The starting design was a 118-residue nanobody (VHH) aimed at an ABM domain-containing protein from Microbacteriaceae.

Target sequence: MGGAPLIAKMVLLTVRDDRRNELLALLEATRVASTREPGTLQWQLHDDSDDPTTLALYESFLNENAVEEHDRSAAAIALVAAFDDCLAAPPIVHLLHTRQTGT

Starting nanobody: QVQLVESGGGLVQAGGSLRLSCAASGSIAGIEIMGWYRQAPGKERELVAAITVRSSDAYYADSVKGRFTISRDNAKNTVYLQMNSLKPEDTAVYYCAAIDFRILKAYWGQGTQVTVSS

Co-folded model of the target and the binder:
């Protein structure tokens, strides 16, 4: 299993004002769950500096098995299940492989 | 477009069994997780069981472990929930769910009522 590039996801979420606090609670629960997942290397939520309706999520994972472990967690499932009610538009998702660079 | 159709709900005495089915159709190639949620009156919807499509790994809420079993048909269009040793607190509307994590989209069935009488 060695040698595979790291996997990342960049996610843009356009959040409904009246559901923002509910969505933030679900995002925080997923962030907490990710801290217990050895293969989830980063899970970072960002506010957009210019657009208060936009949140950006950056995730990185050791490999495909790590992605599956994260995605099958109860917190991740609950988060995605809430998107239809909490988002003003479908999420924008980019699946990425970390570019290999020097140390 | 994914459609989920649940069946198998009904009225059963405590200690009894029911088997729920969920048939999936449409653009199902991207579905990675299928599972069952339930919602009792006045309560929030809760995860009951989930199964991964690729590896068929099953996950259960603590309240149903040992009593419920989730499985998939080999044709990969239908998931089942075998519910044994039913208790009145299992009474709820049970919803099938399917999740595509590539686009972060969840799909829901219409729900099927399970009622467990004492």

Numbering is sequential along each chain and follows no antibody scheme. All structures and outcomes here were predicted by computer, and none was confirmed by experiment.

The nanobody lay across a helical face of the target and reached the adjoining strands. Its CDR2 made salt bridges with target Glu68 and Arg72, while framework residues rested against target Ala74, Ile77 and Ala81. CDR3 covered a hydrophobic patch around target Val80 and paired its Lys105 with target Asp84.

## Variant 1: positions 59 and 104

The edits were Tyr59 to Trp in CDR2 and Leu104 to Tyr in CDR3. Tyr59 had grazed target Arg72, and Leu104 had nestled among target Val11, Val80, Phe83, Pro91 and Val93.

The pair outperformed the start in silico and was kept. Tyr104 retained those hydrophobic neighbours and hydrogen-bonded to target Lys9 and Glu59, while Trp59 only brushed target Ala74. The binder's Phe101 backbone also gained a hydrogen bond to Lys9. Tyrosine seemed suited to a greasy pocket with a polar edge, though this variant could not separate the edits.

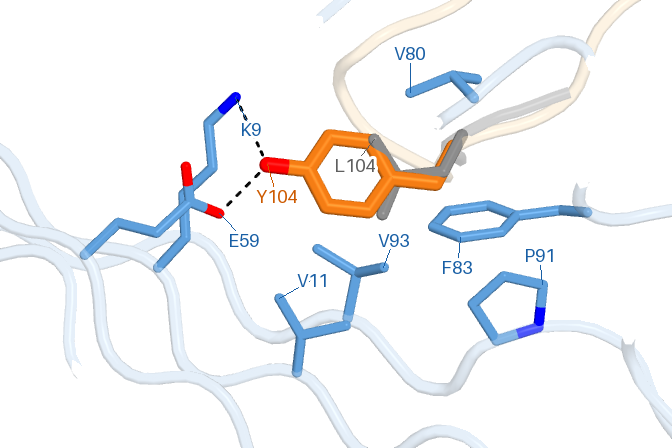
Leu104 to Tyr near target Lys9, Glu59 and Phe83, with the old side chain gray, the new one orange and target residues blue. Dashes in these pictures mark polar contacts in a single prediction; the text follows the consensus of the predictions, so the two can differ.

## Variant 2: positions 33 and 105

Next came Ile33 to Lys in CDR1 and Lys105 to Met in CDR3. Ile33 had touched target Arg72 and Ile77, and Lys105 had formed the salt bridge with Asp84.

This variant underperformed badly in silico, with no reliable placement on the target. A positive charge beside Arg72, the loss of the salt bridge, or both could have been responsible.

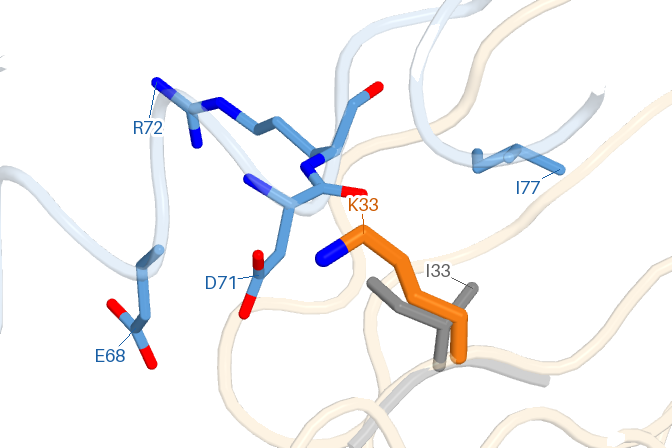
Ile33 to Lys beside target Asp71, Arg72 and Ile77.

## Variant 3: position 33

The lone edit was Ile33 to Gln, again at the contact with target Arg72 and Ile77.

In silico, it underperformed the best design so far. Gln33 still met Arg72 but not Ile77, and the binder's Thr52 lost touch with Arg72. A flexible, polar side chain probably filled this spot less well than a branched hydrophobic one.

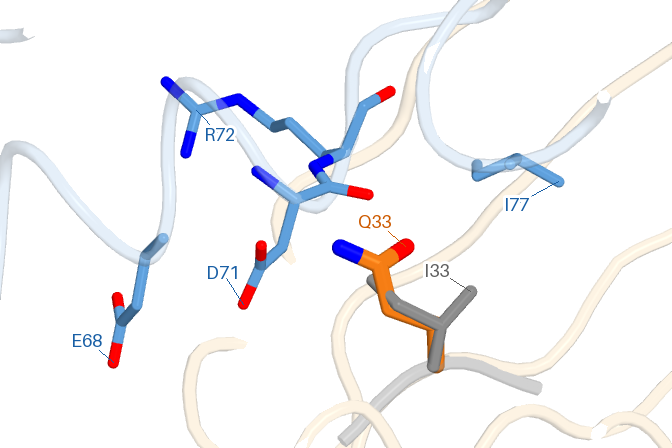
Ile33 to Gln with target Arg72 and Ile77.

## Variant 4: positions 52 and 104

Thr52 to Ile in CDR2 was combined with Tyr104 to Arg. Thr52 had leaned on target Arg72, and Tyr104 had filled the pocket edged by Lys9 and Glu59.

The combination underperformed by a wide margin in silico and yielded no trustworthy pose. Arginine would bring charge into a largely hydrophobic pocket beside Lys9, a plausible cause, although Ile52 may have contributed.

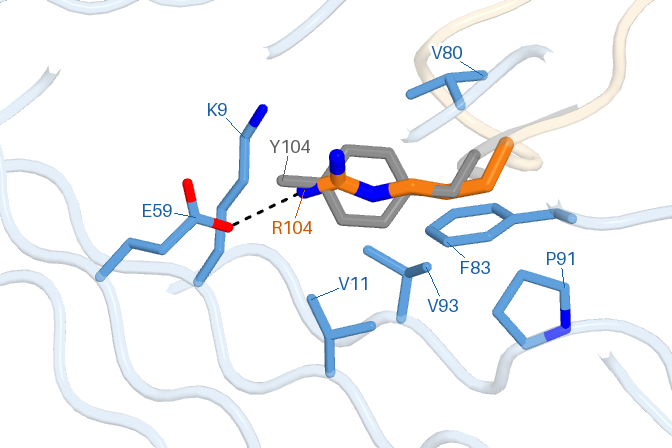
Tyr104 to Arg among target Lys9, Val11, Glu59 and Phe83.

## Variant 5: position 104

Tyr104 to Phe removed just the hydroxyl that had bonded to target Lys9 and Glu59.

Phenylalanine underperformed tyrosine in silico. The ring kept all its packing partners, but the hydrogen bonds were gone, which was good evidence that the hydroxyl itself mattered.

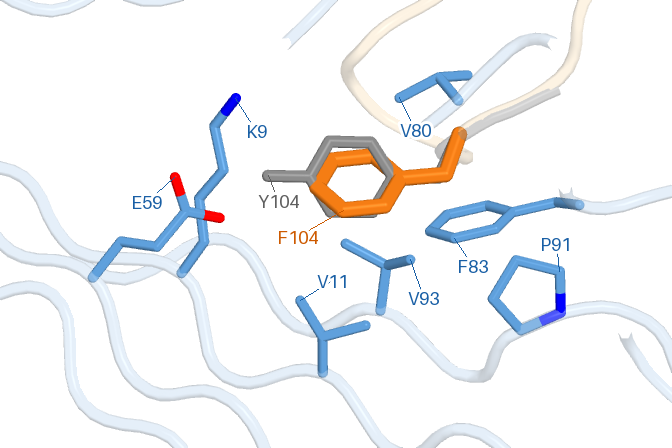
Tyr104 to Phe near target Lys9, Glu59 and Val93.

## Variant 6: position 52

Thr52 to Lys replaced a short side chain lying against target Arg72 with a long, charged one.

The variant underperformed in silico. Lys52 traded Arg72 for a salt bridge with target Glu68. The binder's Arg54 and Ser55 had already engaged that glutamate, so another partner may have added little while placing positive charge near Arg72.

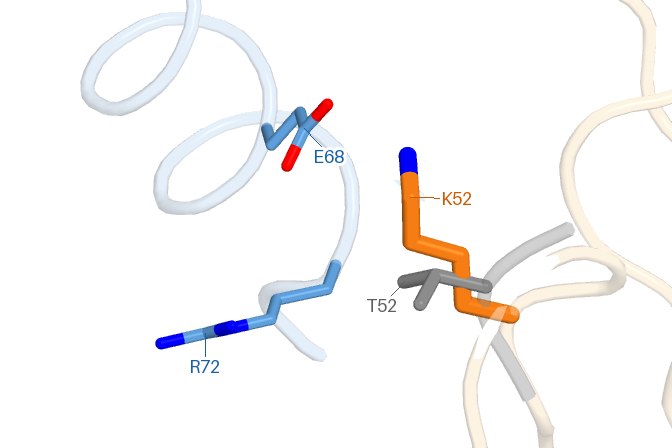
Thr52 to Lys with target Glu68 and Arg72.

## Variant 7: positions 33 and 52

Here the edits were Ile33 to Leu and Thr52 to Ile. Both original residues had touched target Arg72, and Ile33 had also reached Ile77.

Together they underperformed heavily in silico. Leu33 held only Ile77, Ile52 merely skimmed Glu68 and Arg72, and the binder's Phe101 lost target Ala76. Packing around Arg72 seemed to depend on shape as well as hydrophobicity, though neither edit could be blamed alone.

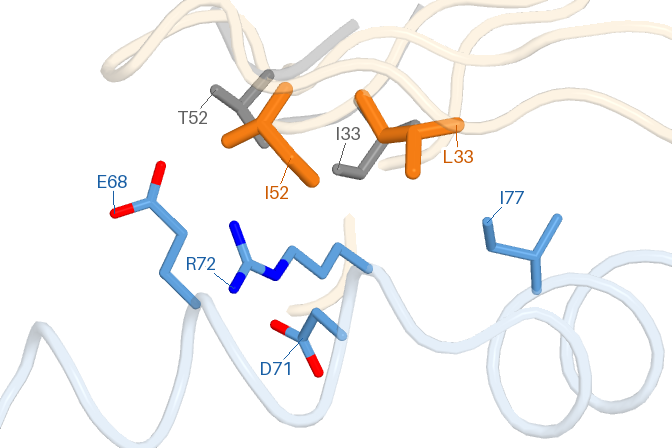
Ile33 to Leu and Thr52 to Ile around target Glu68, Arg72 and Ile77.

## Variant 8: position 106

Ala106 to Met lengthened a CDR3 residue that had been in faint contact with target Val80, Ala81 and Asp84.

It strongly outperformed the best design so far in silico and took its place. Met106 settled against Ala81, and the binder's Arg54 gained packing with target Glu64. Meanwhile, binder Thr52, Phe101 and Trp108 lost contact with Arg72, Ile77 and Ala81, respectively. Methionine probably filled space over the helix that alanine had left open, but the contacts did not fully explain so large a gain.

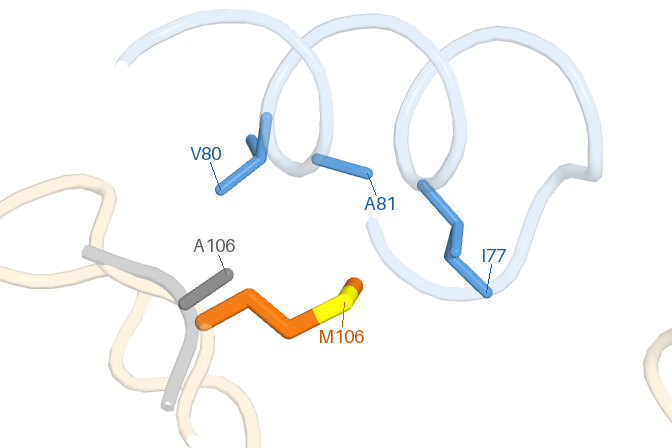
Ala106 to Met over target Ile77, Val80 and Ala81.

## Variant 9: position 101

Phe101 to Tyr added a hydroxyl to a CDR3 ring that sat against target Asp71 and Val80.

The result was a tie in silico, and Phe101 stayed. Tyr101 kept both neighbours and hydrogen-bonded to the backbone of target Asp71 and Ala76. Framework contacts with Ile77 appeared, while Arg54 lost its packing with Glu64. The new bonds may only have repaid the cost of taking the hydroxyl out of water.

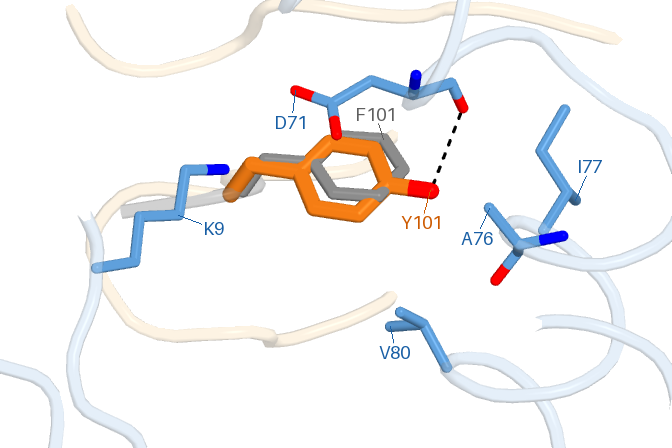
Phe101 to Tyr near target Asp71, Ala76 and Val80.

## Variant 10: positions 54 and 101

This variant joined Arg54 to Glu in CDR2 with Phe101 to Trp. Arg54 had made salt bridges with target Glu64 and Glu68 and a hydrogen bond to Asn65. Phe101 had touched Asp71 and Val80.

It underperformed severely in silico. Glu54 found no lasting partner, and Thr52 lost target Glu68, although Trp101 extended to Ala76 and Ile77. Charge reversal opposite an acidic patch was the likelier cause, but tryptophan was never tested alone.

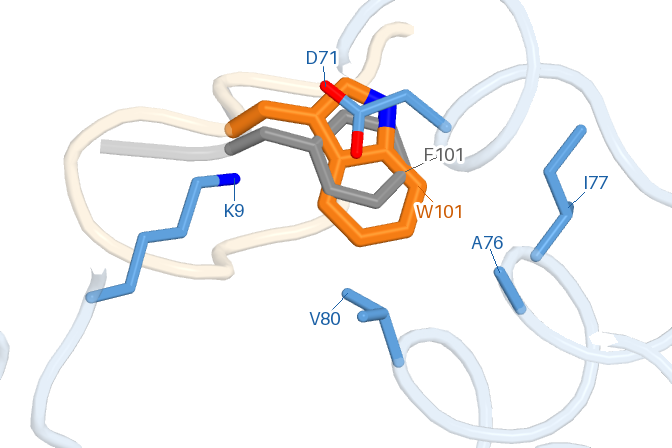
Phe101 to Trp among target Asp71, Ala76, Ile77 and Val80.

## Variant 11: positions 55 and 104

Ser55 to Tyr in CDR2 was paired with Tyr104 to Arg. Ser55 had hydrogen-bonded to target Glu68, and Tyr104 to Lys9 and Glu59 from its pocket.

Large underperformance followed in silico, with no dependable binding pose. Both variants carrying Arg104 had now ended this way, which cast suspicion on the arginine, though a bulky Tyr55 could also have disturbed CDR2.

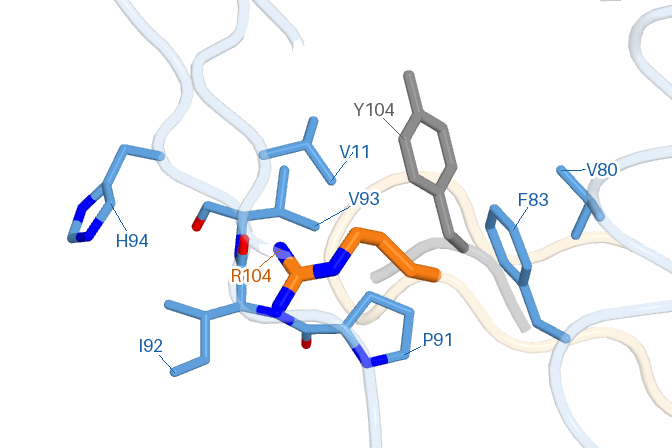
Tyr104 to Arg, overlaid on the earlier design's pose, with target Val11, Phe83, Pro91 and Val93.

## Variant 12: positions 33 and 101

Ile33 to Val was tried with Phe101 to Tyr. Ile33 had been touching target Arg72, and Phe101 target Asp71 and Val80.

This pair outperformed the best design so far in silico, and both edits were carried forward. Val33 met Asp71 as well as Arg72, and Tyr101 bonded to the Asp71 backbone. The binder's framework closed in too, with Tyr37 reaching Ile77 and Leu47 reaching Ala74 and Ile77. Since Tyr101 alone had been neutral, the gain pointed to valine, by itself or with the tyrosine. Its smaller size may have allowed a closer fit.

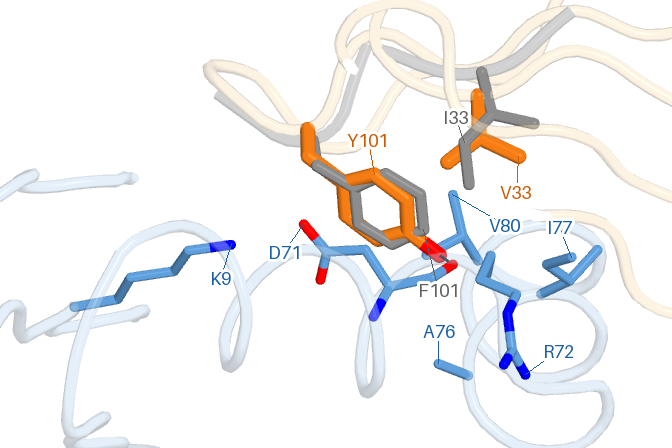
Phe101 to Tyr and Ile33 to Val around target Asp71, Arg72, Ile77 and Val80.

## Variant 13: positions 101 and 104

The edits were Tyr101 to Gln and Tyr104 to Gln. The first ring had lain against target Asp71 and Val80, and the second had occupied the pocket by Lys9 and Glu59.

The glutamines underperformed the tyrosines by a long way in silico. Gln101 kept only Asp71, Gln104 kept only Phe83, Pro91 and Val93, and neither reproduced the hydrogen bonds. Glutamine apparently lacked the rings' reach and broad packing surface.

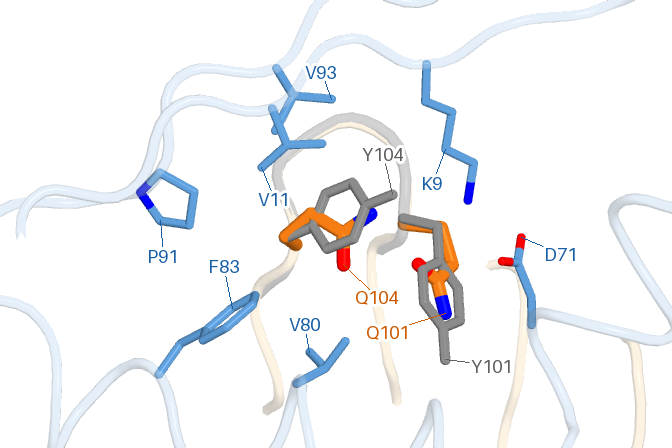
Tyr104 to Gln and Tyr101 to Gln with target Lys9, Asp71, Val80 and Phe83.

## Variant 14: positions 50 and 58

Ala50 to Leu and Ala58 to His enlarged two CDR2 residues. Both had lightly touched target Arg72, and Ala50 had also skirted Ile77.

In silico, the variant greatly underperformed. Leu50 reached Ile77, but His58 made no consistent contact. Binder Val33, Tyr37 and Leu47 lost Asp71, Ile77 and Ala74, respectively, suggesting that the added bulk wedged the surfaces apart.

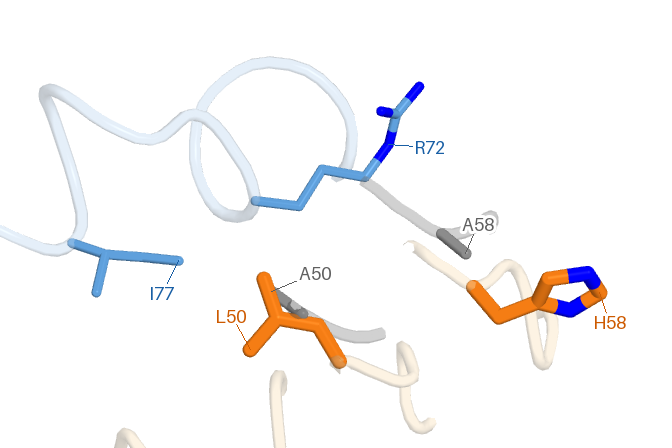
Ala50 to Leu and Ala58 to His near target Arg72 and Ile77.

## Variant 15: positions 104 and 106

Tyr104 to Leu restored the starting residue, alongside Met106 to Leu. Tyr104 had held its pocket and hydrogen bonds, and Met106 by now spanned target Ile77, Val80 and Ala81.

The leucines underperformed in silico. Leu104 lost Lys9, Glu59 and Val80, and Leu106 retained only Ala81. Both seemed too short for their sites, though their separate costs were unknown.

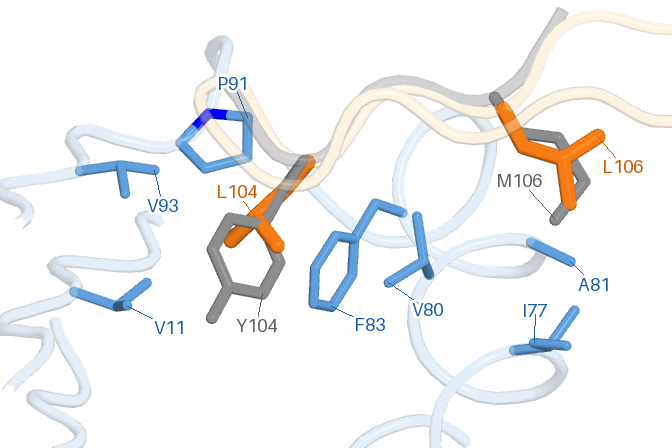
Tyr104 to Leu and Met106 to Leu among target Ile77, Val80, Ala81 and Phe83.

## Variant 16: position 59

Trp59 to Tyr reversed an earlier edit, at a ring now resting on target Arg72 and Ala74.

It performed about equally in silico, so Trp59 remained. Tyr59 kept the same contacts, suggesting that either ring sufficed and that the gain in variant 1 came mainly from Tyr104.

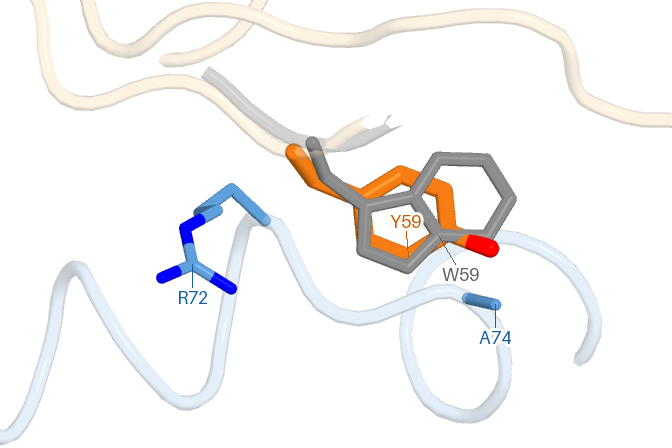
Trp59 to Tyr beside target Arg72 and Ala74.

## The final design and the target's preferences

The best design overall was variant 12, carrying Val33, Trp59, Tyr101, Tyr104 and Met106. It far outperformed the start in silico, with a confidently predicted interface.

Final nanobody: QVQLVESGGGLVQAGGSLRLSCAASGSIAGIEVMGWYRQAPGKERELVAAITVRSSDAWYADSVKGRFTISRDNAKNTVYLQMNSLKPEDTAVYYCAAIDYRIYKMYWGQGTQVTVSS

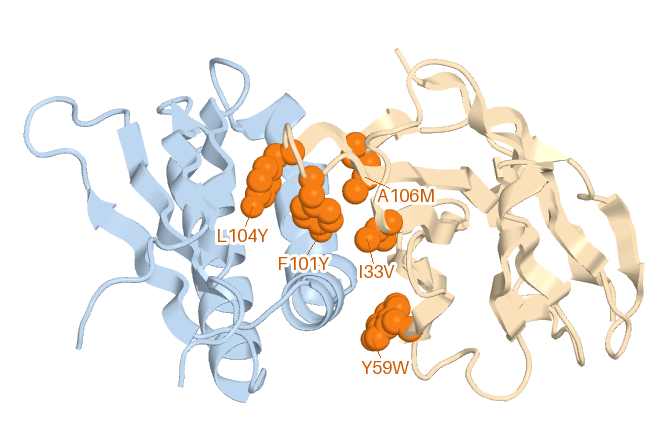
The whole final complex, with the target pale blue, the binder pale orange and side chains that differ from the start as orange spheres.

The predictions favored a hydrophobic CDR3 with well-placed polar tips. Binder position 104 did best with tyrosine, its ring among target Val11, Val80, Phe83, Pro91 and Val93 and its hydroxyl reaching Lys9 and Glu59. Position 106 suited the long, flexible methionine over target Ile77, Val80 and Ala81. Aromatic rings served at 101 and 59, with little to choose between Phe and Tyr at the former or Trp and Tyr at the latter.

Around target Arg72, the predictions favored compact residues: Val33, Thr52 and the alanines at 50 and 58. The best design also kept Arg54 and Ser55 facing target Glu68, Asp57 facing Arg72 and Lys105 facing Asp84, although none of these was tested alone. The predictions argued against extra bulk or positive charge near Arg72, an acidic residue opposite Glu64 and Glu68, and arginine or glutamine in place of the CDR3 rings.